Engineer: This site on the sugar fermentation stimulation protein homolog mixes charged side chains, exposed backbone and a few greasy patches, so a binder has to replace water on very different kinds of surface.

The target sequence is: MLYRDIVQARFCRRLNRFVAQADLGNGPEPVHVKNTGRCAELLVPGCRAWLQDAGPGTTRKTRYDLIAVEKIRPGREPLLVNLDSAAPNAVAGEWLTAGGLGPLEELRPEYRLGGSRFDFFARRPGGQSVLVEVKGCTLEQDGLARFPDAPTLRGEKHVRELTELRAQGYECAVLFILQMEQMRRFTPNWDTHPSFGTALAKAQAAGVQVLALGCRVQPDQLEVAYTVPVDLTVPGSV

The starting minibinder, 81 residues long, is: FLNDDEVAYVVLSYAEVKKKNPNADLDDVYKALMARKEVKEKGYKMTKEQVAEIFDMMNEMSRDRRDSVVEQVTEEQEAKQ

Co-folded model of the target and the binder:
């Protein structure tokens, strides 16, 4: 996906989950933060930030959306990280449409099945039903992409539901969209949410596809470009 | 600007009021917000203008995005108990 009207700024501070201050050269200004996660390792005062300008004619109360920041990494080059929480589903949709998971028909976003909602439903040409769940990933630790950055009971529930639906004959996939470049590997965040990692490993063992998708990341672009190795091994297991 | 706890109560009040009446407006949400036990006990002094900023941001989101934010806030509030 492409962003129009990207401008550079310096991140000042976060005011709440929806609003931060950034400086475009005329002092701190409120900007919309689309990622409601804490992002404490990314949203550091003084870091370079990239904003999308909604334009001077916008009716929006915040003219700018925070799209990306350069993650400050002591002793290493800064890492550009996309923070747009709407982007993972958009780029996954583009990738699925382009045949990234093979040929699909009837691709439908935000599909409801029973009491559950899935990010995508599709059919294979032979009629196989496919359910896809998408997770954005912005957490980098020493070149490892990790998920989640905070406990996510809803995320774990989705993984367990896919495991159940796999047993009912659905093809199932979980896509982790890595919103930063140069990741060697994806692992669950065993420190933050061990039971999510366990659920994901059980889902894979049941035949759920677990994919980590590396992106080309620029201030004005996010696009799936390659796969990243996934390691679901429980730490300390023998 | 509102703090994270104040924003959380606005998000929850928005979701509760919209569930009962999808056409609910800012006045409906503000009234429900200021009537909350938690808001009264904490003594939060939220203006209608401050609440309107969050109300407008919630309206501008897709339905999927709103549902996600509501669930995130709900999980966070339950974890504090």
């Amino acid at each position: 996906m492409l962003y129009r009207d990207i401008v550079q700024a310096r991140f000042c501070r976060r005011l709440n989950r929806f609003v931060a201050q950034a400086d475009l050269g005329n002092g701190p200004e409120p900007v919309h933060v689309k990622n409601t996660g804490r992002c404490a390792e990314l949203l550091v005062p003084g870091c370079r930030a990239w904003l999308q300008d909604a334009g001077p004619g916008t009716t929006r109360k915040t003219r700018y959306d925070l799209i990306a920041v350069e993650k400050i990494r002591p002793g290493r080059e800064p890492l550009l990280v996309n923070l747009d929480s709407a982007a993972p589903n958009a780029v996954a949709g583009e990738w699925l449409t382009a045949g990234g998971l093979g040929p699909l028909e009837e691709l439908r976003p935000e599909y409801r099945l029973g009491g559950s909602r899935f990010d995508f439903f599709a059919r294979r040409p032979g009629g196989q039903s496919v359910l896809v769940e998408v997770k954005g990933c912005t957490l980098e630790q020493d070149g490892l992409a990790r998920f989640p950055d905070a406990p996510t009971l809803r995320g774990e529930k989705h993984v367990r539901e896919l495991t159940e639906l796999r047993a009912q004959g659905y093809e199932c996939a979980v896509l982790f969209i890595l919103q930063m470049e140069q990741m060697r590997r994806f692992t669950p965040n065993w420190d933050t949410h061990p039971s999510f990692g366990t659920a994901l490993a059980k889902a894979q063992a049941a035949g759920v596809q677990v994919l980590a998708l590396g992106c080309r990341v620029q201030p004005d672009q996010l696009e799936v470009a390659y796969t990243v190795p996934v390691d679901l091994t429980v730490p300390g297991s023998v | 600007f509102l703090n994270d706890d104040e924003v959380a109560y606005v998000v929850l009040s928005y979701a509760e009021v919209k569930k009962k009446n999808p056409n609910a407006d800012l006045d409906d949400v503000y009234k429900a917000l200021m009537a909350r036990k938690e808001v009264k006990e904490k003594g939060y002094k939220m203006t209608k203008e401050q609440v309107a900023e969050i109300f407008d941001m919630m309206n501008e989101m897709s339905r999927d995005r709103r549902d996600s934010v509501v669930e995130q806030v709900t999980e966070e509030q339950e974890a504090k108990q």

Analyst: All the structures here, and all the verdicts on binding, are computed rather than measured. Each mutant is built on and compared with the baseline, the best design so far.

Engineer: Binder Glu71, in helix 5, only grazes target Arg154. Is p.Glu71Gln a predicted gain or loss for binding?

Analyst: Neither one, so the baseline stays. Gln71 rests against Arg154, and the negative charge seems dispensable in this setting.

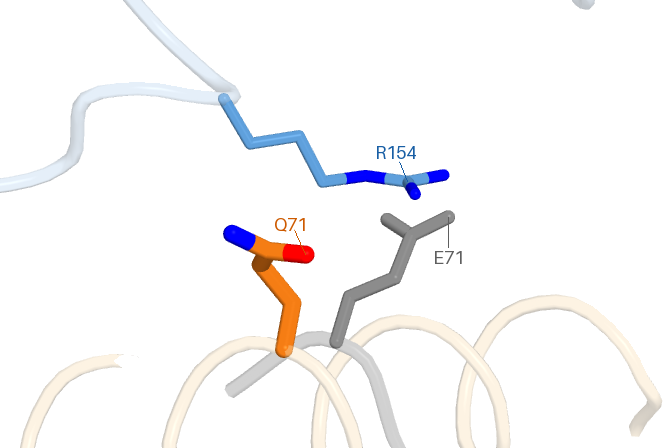
The p.Glu71Gln site beside target Arg154, with the old side chain gray, the new one orange and target residues blue. These views use one predicted model apiece and draw its polar contacts as dashes; the description keeps to bonds found in a majority of the models.

Engineer: Binder Val7, in helix 1, sits against target Asn16, Arg17 and Phe18. Should p.Val7Phe be considered a downgrade?

Analyst: Yes, a predicted downgrade. Phe7 keeps Arg17 and Phe18 but misses Asn16, and binder Val11 loses target Phe18. The ring probably crowds a snug spot.

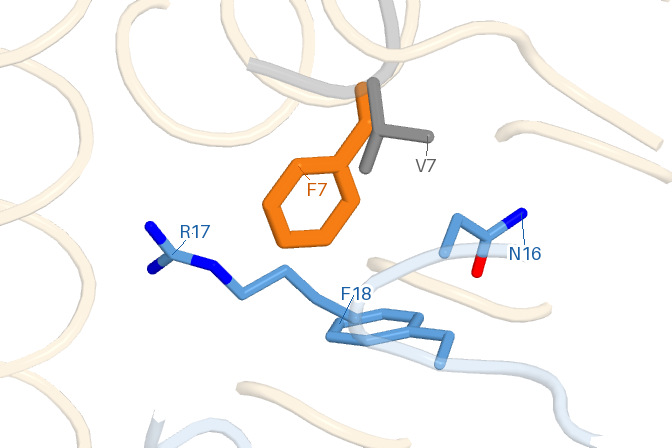
The p.Val7Phe site with target Asn16, Arg17 and Phe18.

Engineer: Binder loop residue Leu2 makes a backbone hydrogen bond to target Asn16, while Val73 in helix 5 brushes target Arg17. With p.Leu2Thr and p.Val73Asp, is the mutant expected to bind less or more avidly?

Analyst: Far less avidly, by prediction. It has no reliable placement on the target, so contacts cannot explain the drop, and neither mutation can be singled out.

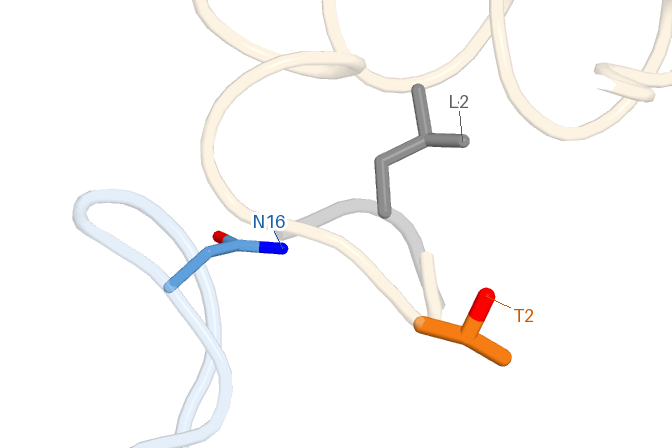
The p.Leu2Thr site near target Asn16, with the mutant laid onto the earlier pose.

Engineer: Binder Met57, in helix 4, touches target Phe18 and His32. Binder Arg65, in helix 5, hydrogen-bonds to target Ser85 and the Lys34 backbone. Would adopting p.Met57Ala with p.Arg65Asp improve our hit?

Analyst: No, it is modelled as a lateral change. Ala57 retains only Phe18, and Asp65 still bonds to Ser85. Those contacts may suffice, or the two effects may cancel.

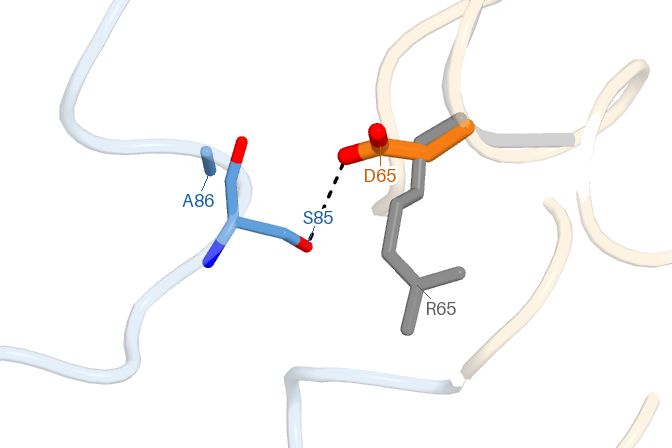
The p.Arg65Asp site with target Ser85 and Ala86, the old binder laid onto the new pose.

Engineer: Binder Val11, in helix 1, leans on target Phe18. Is predicted binding worse or better with p.Val11Trp?

Analyst: Far worse. Trp11 lies against target Arg17 and Thr36 instead, and binder Val7 also loses Phe18. The indole is likely too large for the cluster around that ring.

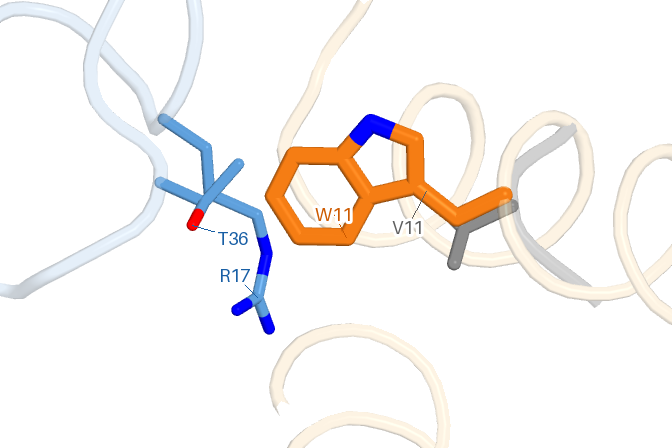
The p.Val11Trp site with target Arg17 and Thr36, the old binder laid onto the new pose.

Engineer: Back to binder Arg65 and its bonds to target Lys34 and Ser85. Would p.Arg65Trp be a gain or a loss?

Analyst: Neither, as computed. Tryptophan settles against the same two residues without hydrogen bonds, which suggests a tolerant position.

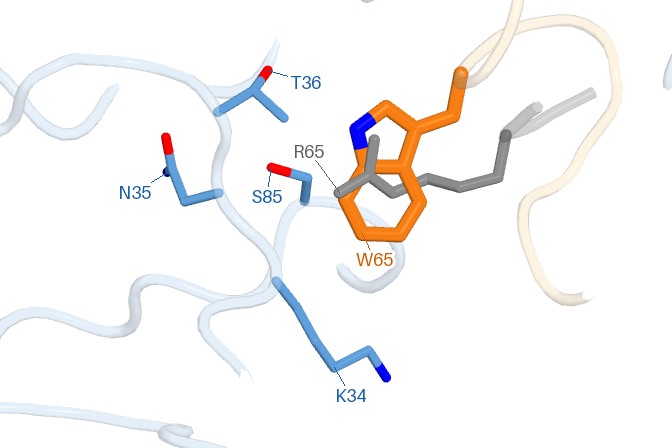
The p.Arg65Trp site with target Lys34, Asn35, Thr36 and Ser85.

Engineer: Now p.Arg65Leu replaces that same arginine, and p.Gln72Trp replaces a helix 5 glutamine hydrogen-bonded to target Arg17. Is the pair a downgrade?

Analyst: Yes, a large predicted one. Leu65 finds no lasting partner, and Trp72 lies on target Thr36 and Gly37. The tolerance at position 65 makes Trp72 the likelier culprit, though it is not isolated.

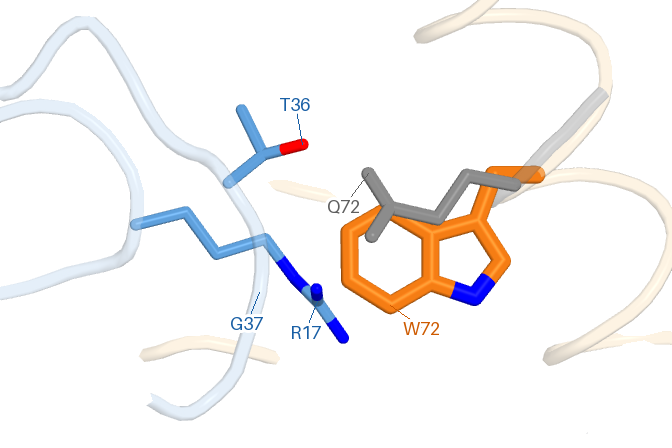
The p.Gln72Trp site with target Arg17, Thr36 and Gly37.

Engineer: In binder helix 5, Asp64 forms a salt bridge with target Arg117 but sits near target Asp119, and Glu75 skims target Leu153. Do p.Asp64Trp and p.Glu75Tyr together make it bind less or more avidly?

Analyst: About equally avidly, in the prediction. Trp64 covers target Glu110, Arg117 and Phe118 and hydrogen-bonds to Asp119, while Tyr75 meets target Pro151. Binder Asp67 takes over the Arg117 bridge, perhaps compensating.

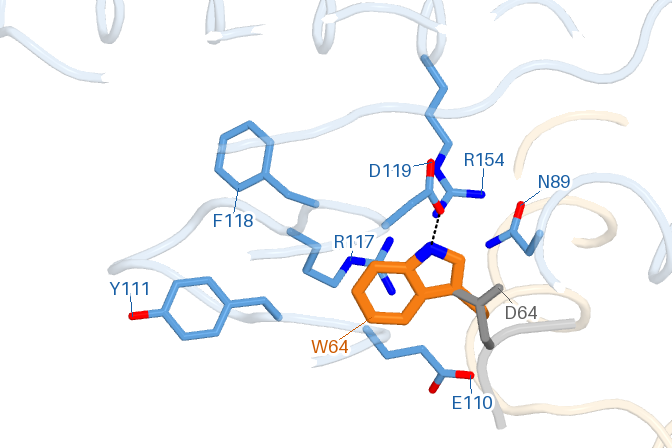
The p.Asp64Trp site with target Glu110, Arg117, Phe118 and Asp119.

Engineer: Take binder Gln72 and Glu75 again, beside target Arg17 and Leu153 respectively. Would switching to p.Gln72Phe with p.Glu75Leu be an improvement?

Analyst: No, a predicted setback, so the starting design remains the baseline. Phe72 touches target Arg17 and Ala150, while Leu75 has no stable contact. An aromatic at 72 again looks unwelcome, but again it comes with a second mutation.

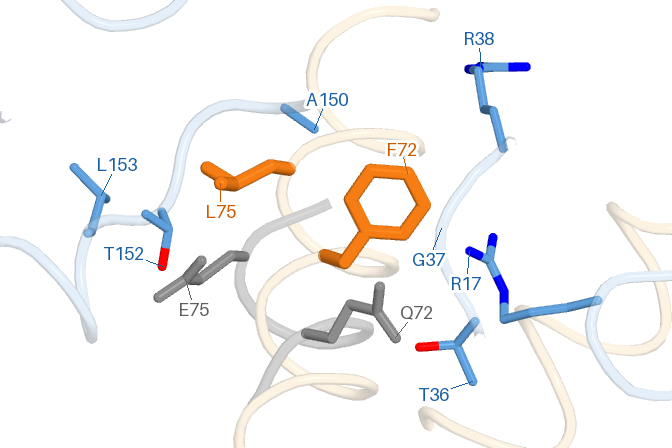
The p.Gln72Phe and p.Glu75Leu sites with target Arg17, Ala150 and Leu153.

Engineer: Binder Glu53, in helix 4, hardly reaches target Lys61. Is modelled binding worse or better with p.Glu53Ile?

Analyst: Better, and this becomes the baseline. Ile53 nestles against Lys61, probably using the lysine's hydrocarbon stem as a greasy surface. Binder Asp4 and Glu60 gain salt bridges to target Arg17 and Arg60, although binder Gln72 loses its Arg17 bond.

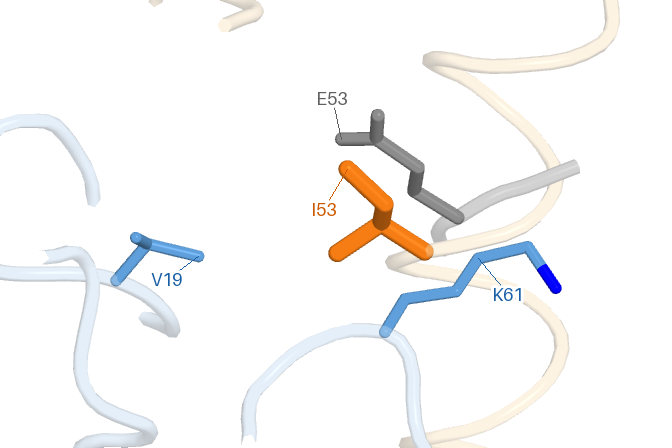
The p.Glu53Ile site with target Val19 and Lys61.

Engineer: Binder Ser68, in helix 5, rests on target Arg154. Is p.Ser68Asp a gain or a loss?

Analyst: A predicted gain, carried forward alongside Ile53. Asp68 forms a salt bridge with Arg154, the likely reason. Binder Glu71 also gains a bond to the target's Leu153 backbone, and binder Met58 reaches target Phe18, though some Arg17 contacts go.

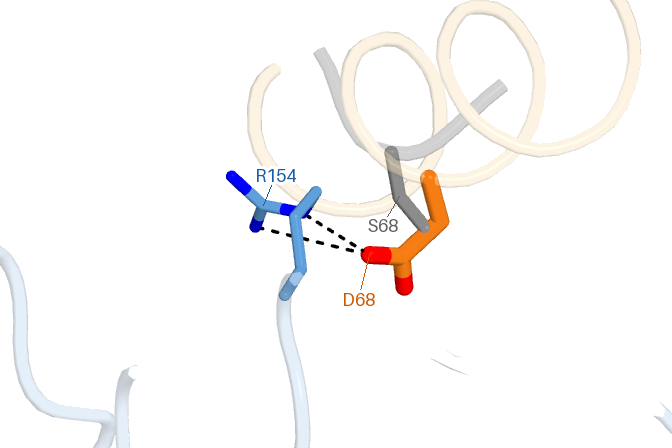
The p.Ser68Asp site with target Arg154.

Engineer: Binder Glu71 now lies against target Leu153 and Arg154, hydrogen-bonding to both backbones. Should we count p.Glu71Trp as a downgrade?

Analyst: Yes, a computed downgrade. Trp71 touches target Arg154 and Lys157, but the backbone bonds vanish. Since glutamine is tolerated in the starting design, a slim polar side chain may matter more than charge.

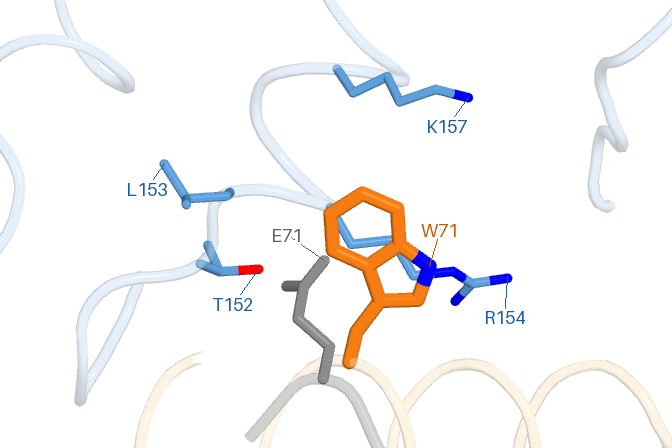
The p.Glu71Trp site with target Thr152, Leu153, Arg154 and Lys157.

Engineer: Binder Arg63, in helix 5, touches target Arg117, close to its positive charge and that of target Arg112. Does p.Arg63Lys bind less or more avidly?

Analyst: About equally avidly, as modelled, so it is not kept. Lys63 still touches Arg117 and is still positive, so presumably little changes.

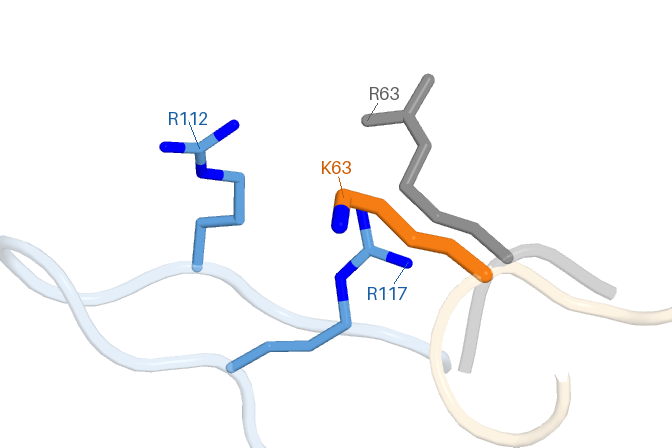
The p.Arg63Lys site with target Arg112 and Arg117.

Engineer: In this baseline, binder Asp64 pairs with target Arg154 and remains near target Asp119. Would swapping in p.Asp64Arg improve our hit?

Analyst: No, the prediction is a lateral move. Arg64 bridges to target Asp119 and Glu133 but approaches the target's positive Lys135 and Arg154. Attraction and repulsion may balance.

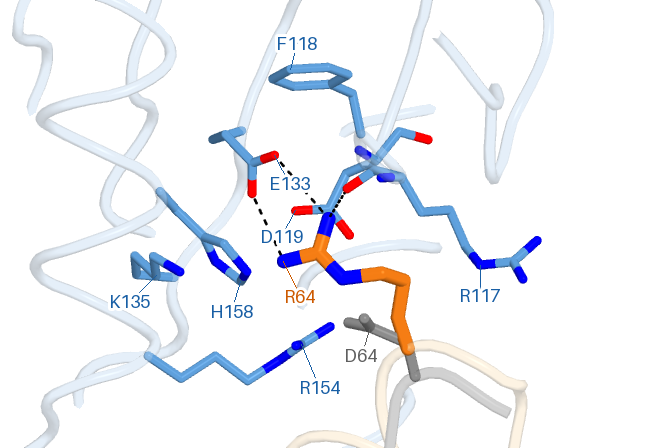
The p.Asp64Arg site with target Asp119, Glu133, Lys135 and Arg154.

Engineer: Phe1, in the binder's opening loop, contacts target Leu15, Val19 and Pro30, and binder Arg63 still faces target Arg112 and Arg117. Is binding worse or better with p.Phe1Met plus p.Arg63Glu?

Analyst: Better, by prediction, and both join the baseline. Met1 keeps Leu15 and Val19, while Glu63 forms salt bridges with both arginines despite nearby target Glu110. Charge reversal is a plausible reason, but neither mutation appears alone, so the credit stays with the pair.

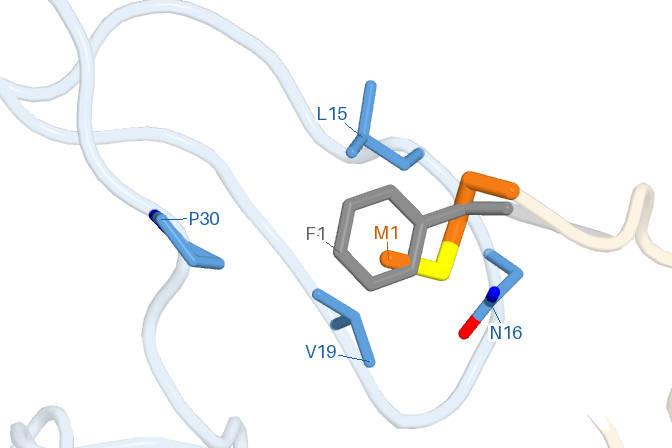
The p.Phe1Met site with target Leu15, Asn16, Val19 and Pro30.

Engineer: Binder Glu60, in helix 4, has a salt bridge to target Arg60. Would p.Glu60Tyr be a gain or a loss?

Analyst: A predicted loss. Tyr60 hydrogen-bonds to target His32, Arg60 and Thr62, but the bridge is gone. Target Lys61 also loses its packing with binder Ile53 and its bridge to binder Asp56. The new bonds apparently cannot repay that.

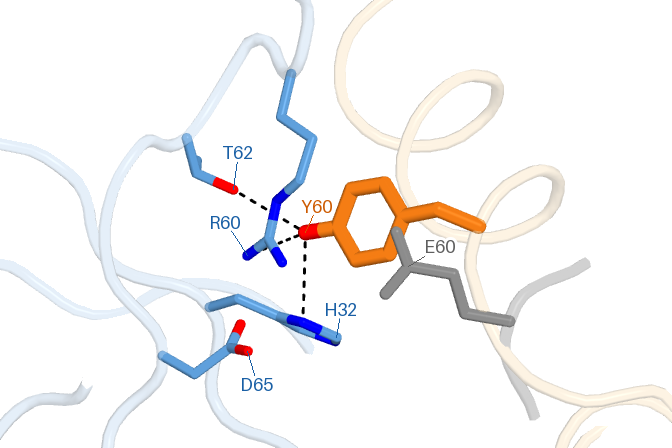
The p.Glu60Tyr site with target His32, Arg60 and Thr62.

Engineer: Which design comes out best overall?

Analyst: The one carrying p.Phe1Met, p.Glu53Ile, p.Arg63Glu and p.Ser68Asp. It is predicted to bind far better than the start, with a confidently modelled interface.

Its sequence is: MLNDDEVAYVVLSYAEVKKKNPNADLDDVYKALMARKEVKEKGYKMTKEQVAIIFDMMNEMSEDRRDDVVEQVTEEQEAKQ

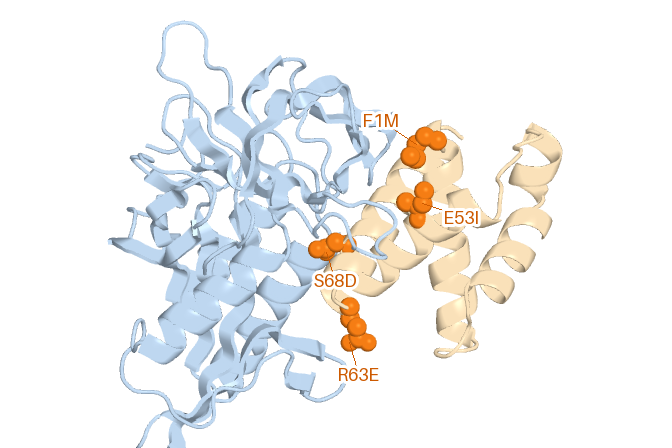
The whole final complex, with the target pale blue, the binder pale orange and side chains that differ from the start as orange spheres.

Engineer: So what does this target want from a binder?

Analyst: The predictions favor a hydrophobic cradle around target Phe18, made of binder Val7, Val11, Ile54, Met57, Met58 and Met61, plus an aliphatic side chain at binder position 53 against target Lys61. They favor acids facing the target's arginines: binder Glu60 at Arg60, Glu63 at Arg112 and Arg117, and Asp68 at Arg154. Slim polar residues suit binder positions 71 and 72, while 64 and 65 accept varied chemistry without evident benefit.

They disfavor aromatic rings at binder positions 7, 11, 60 and 71, and probably 72, as well as Thr2 combined with Asp73. In these models, a bigger side chain often finds new contacts without improving predicted binding.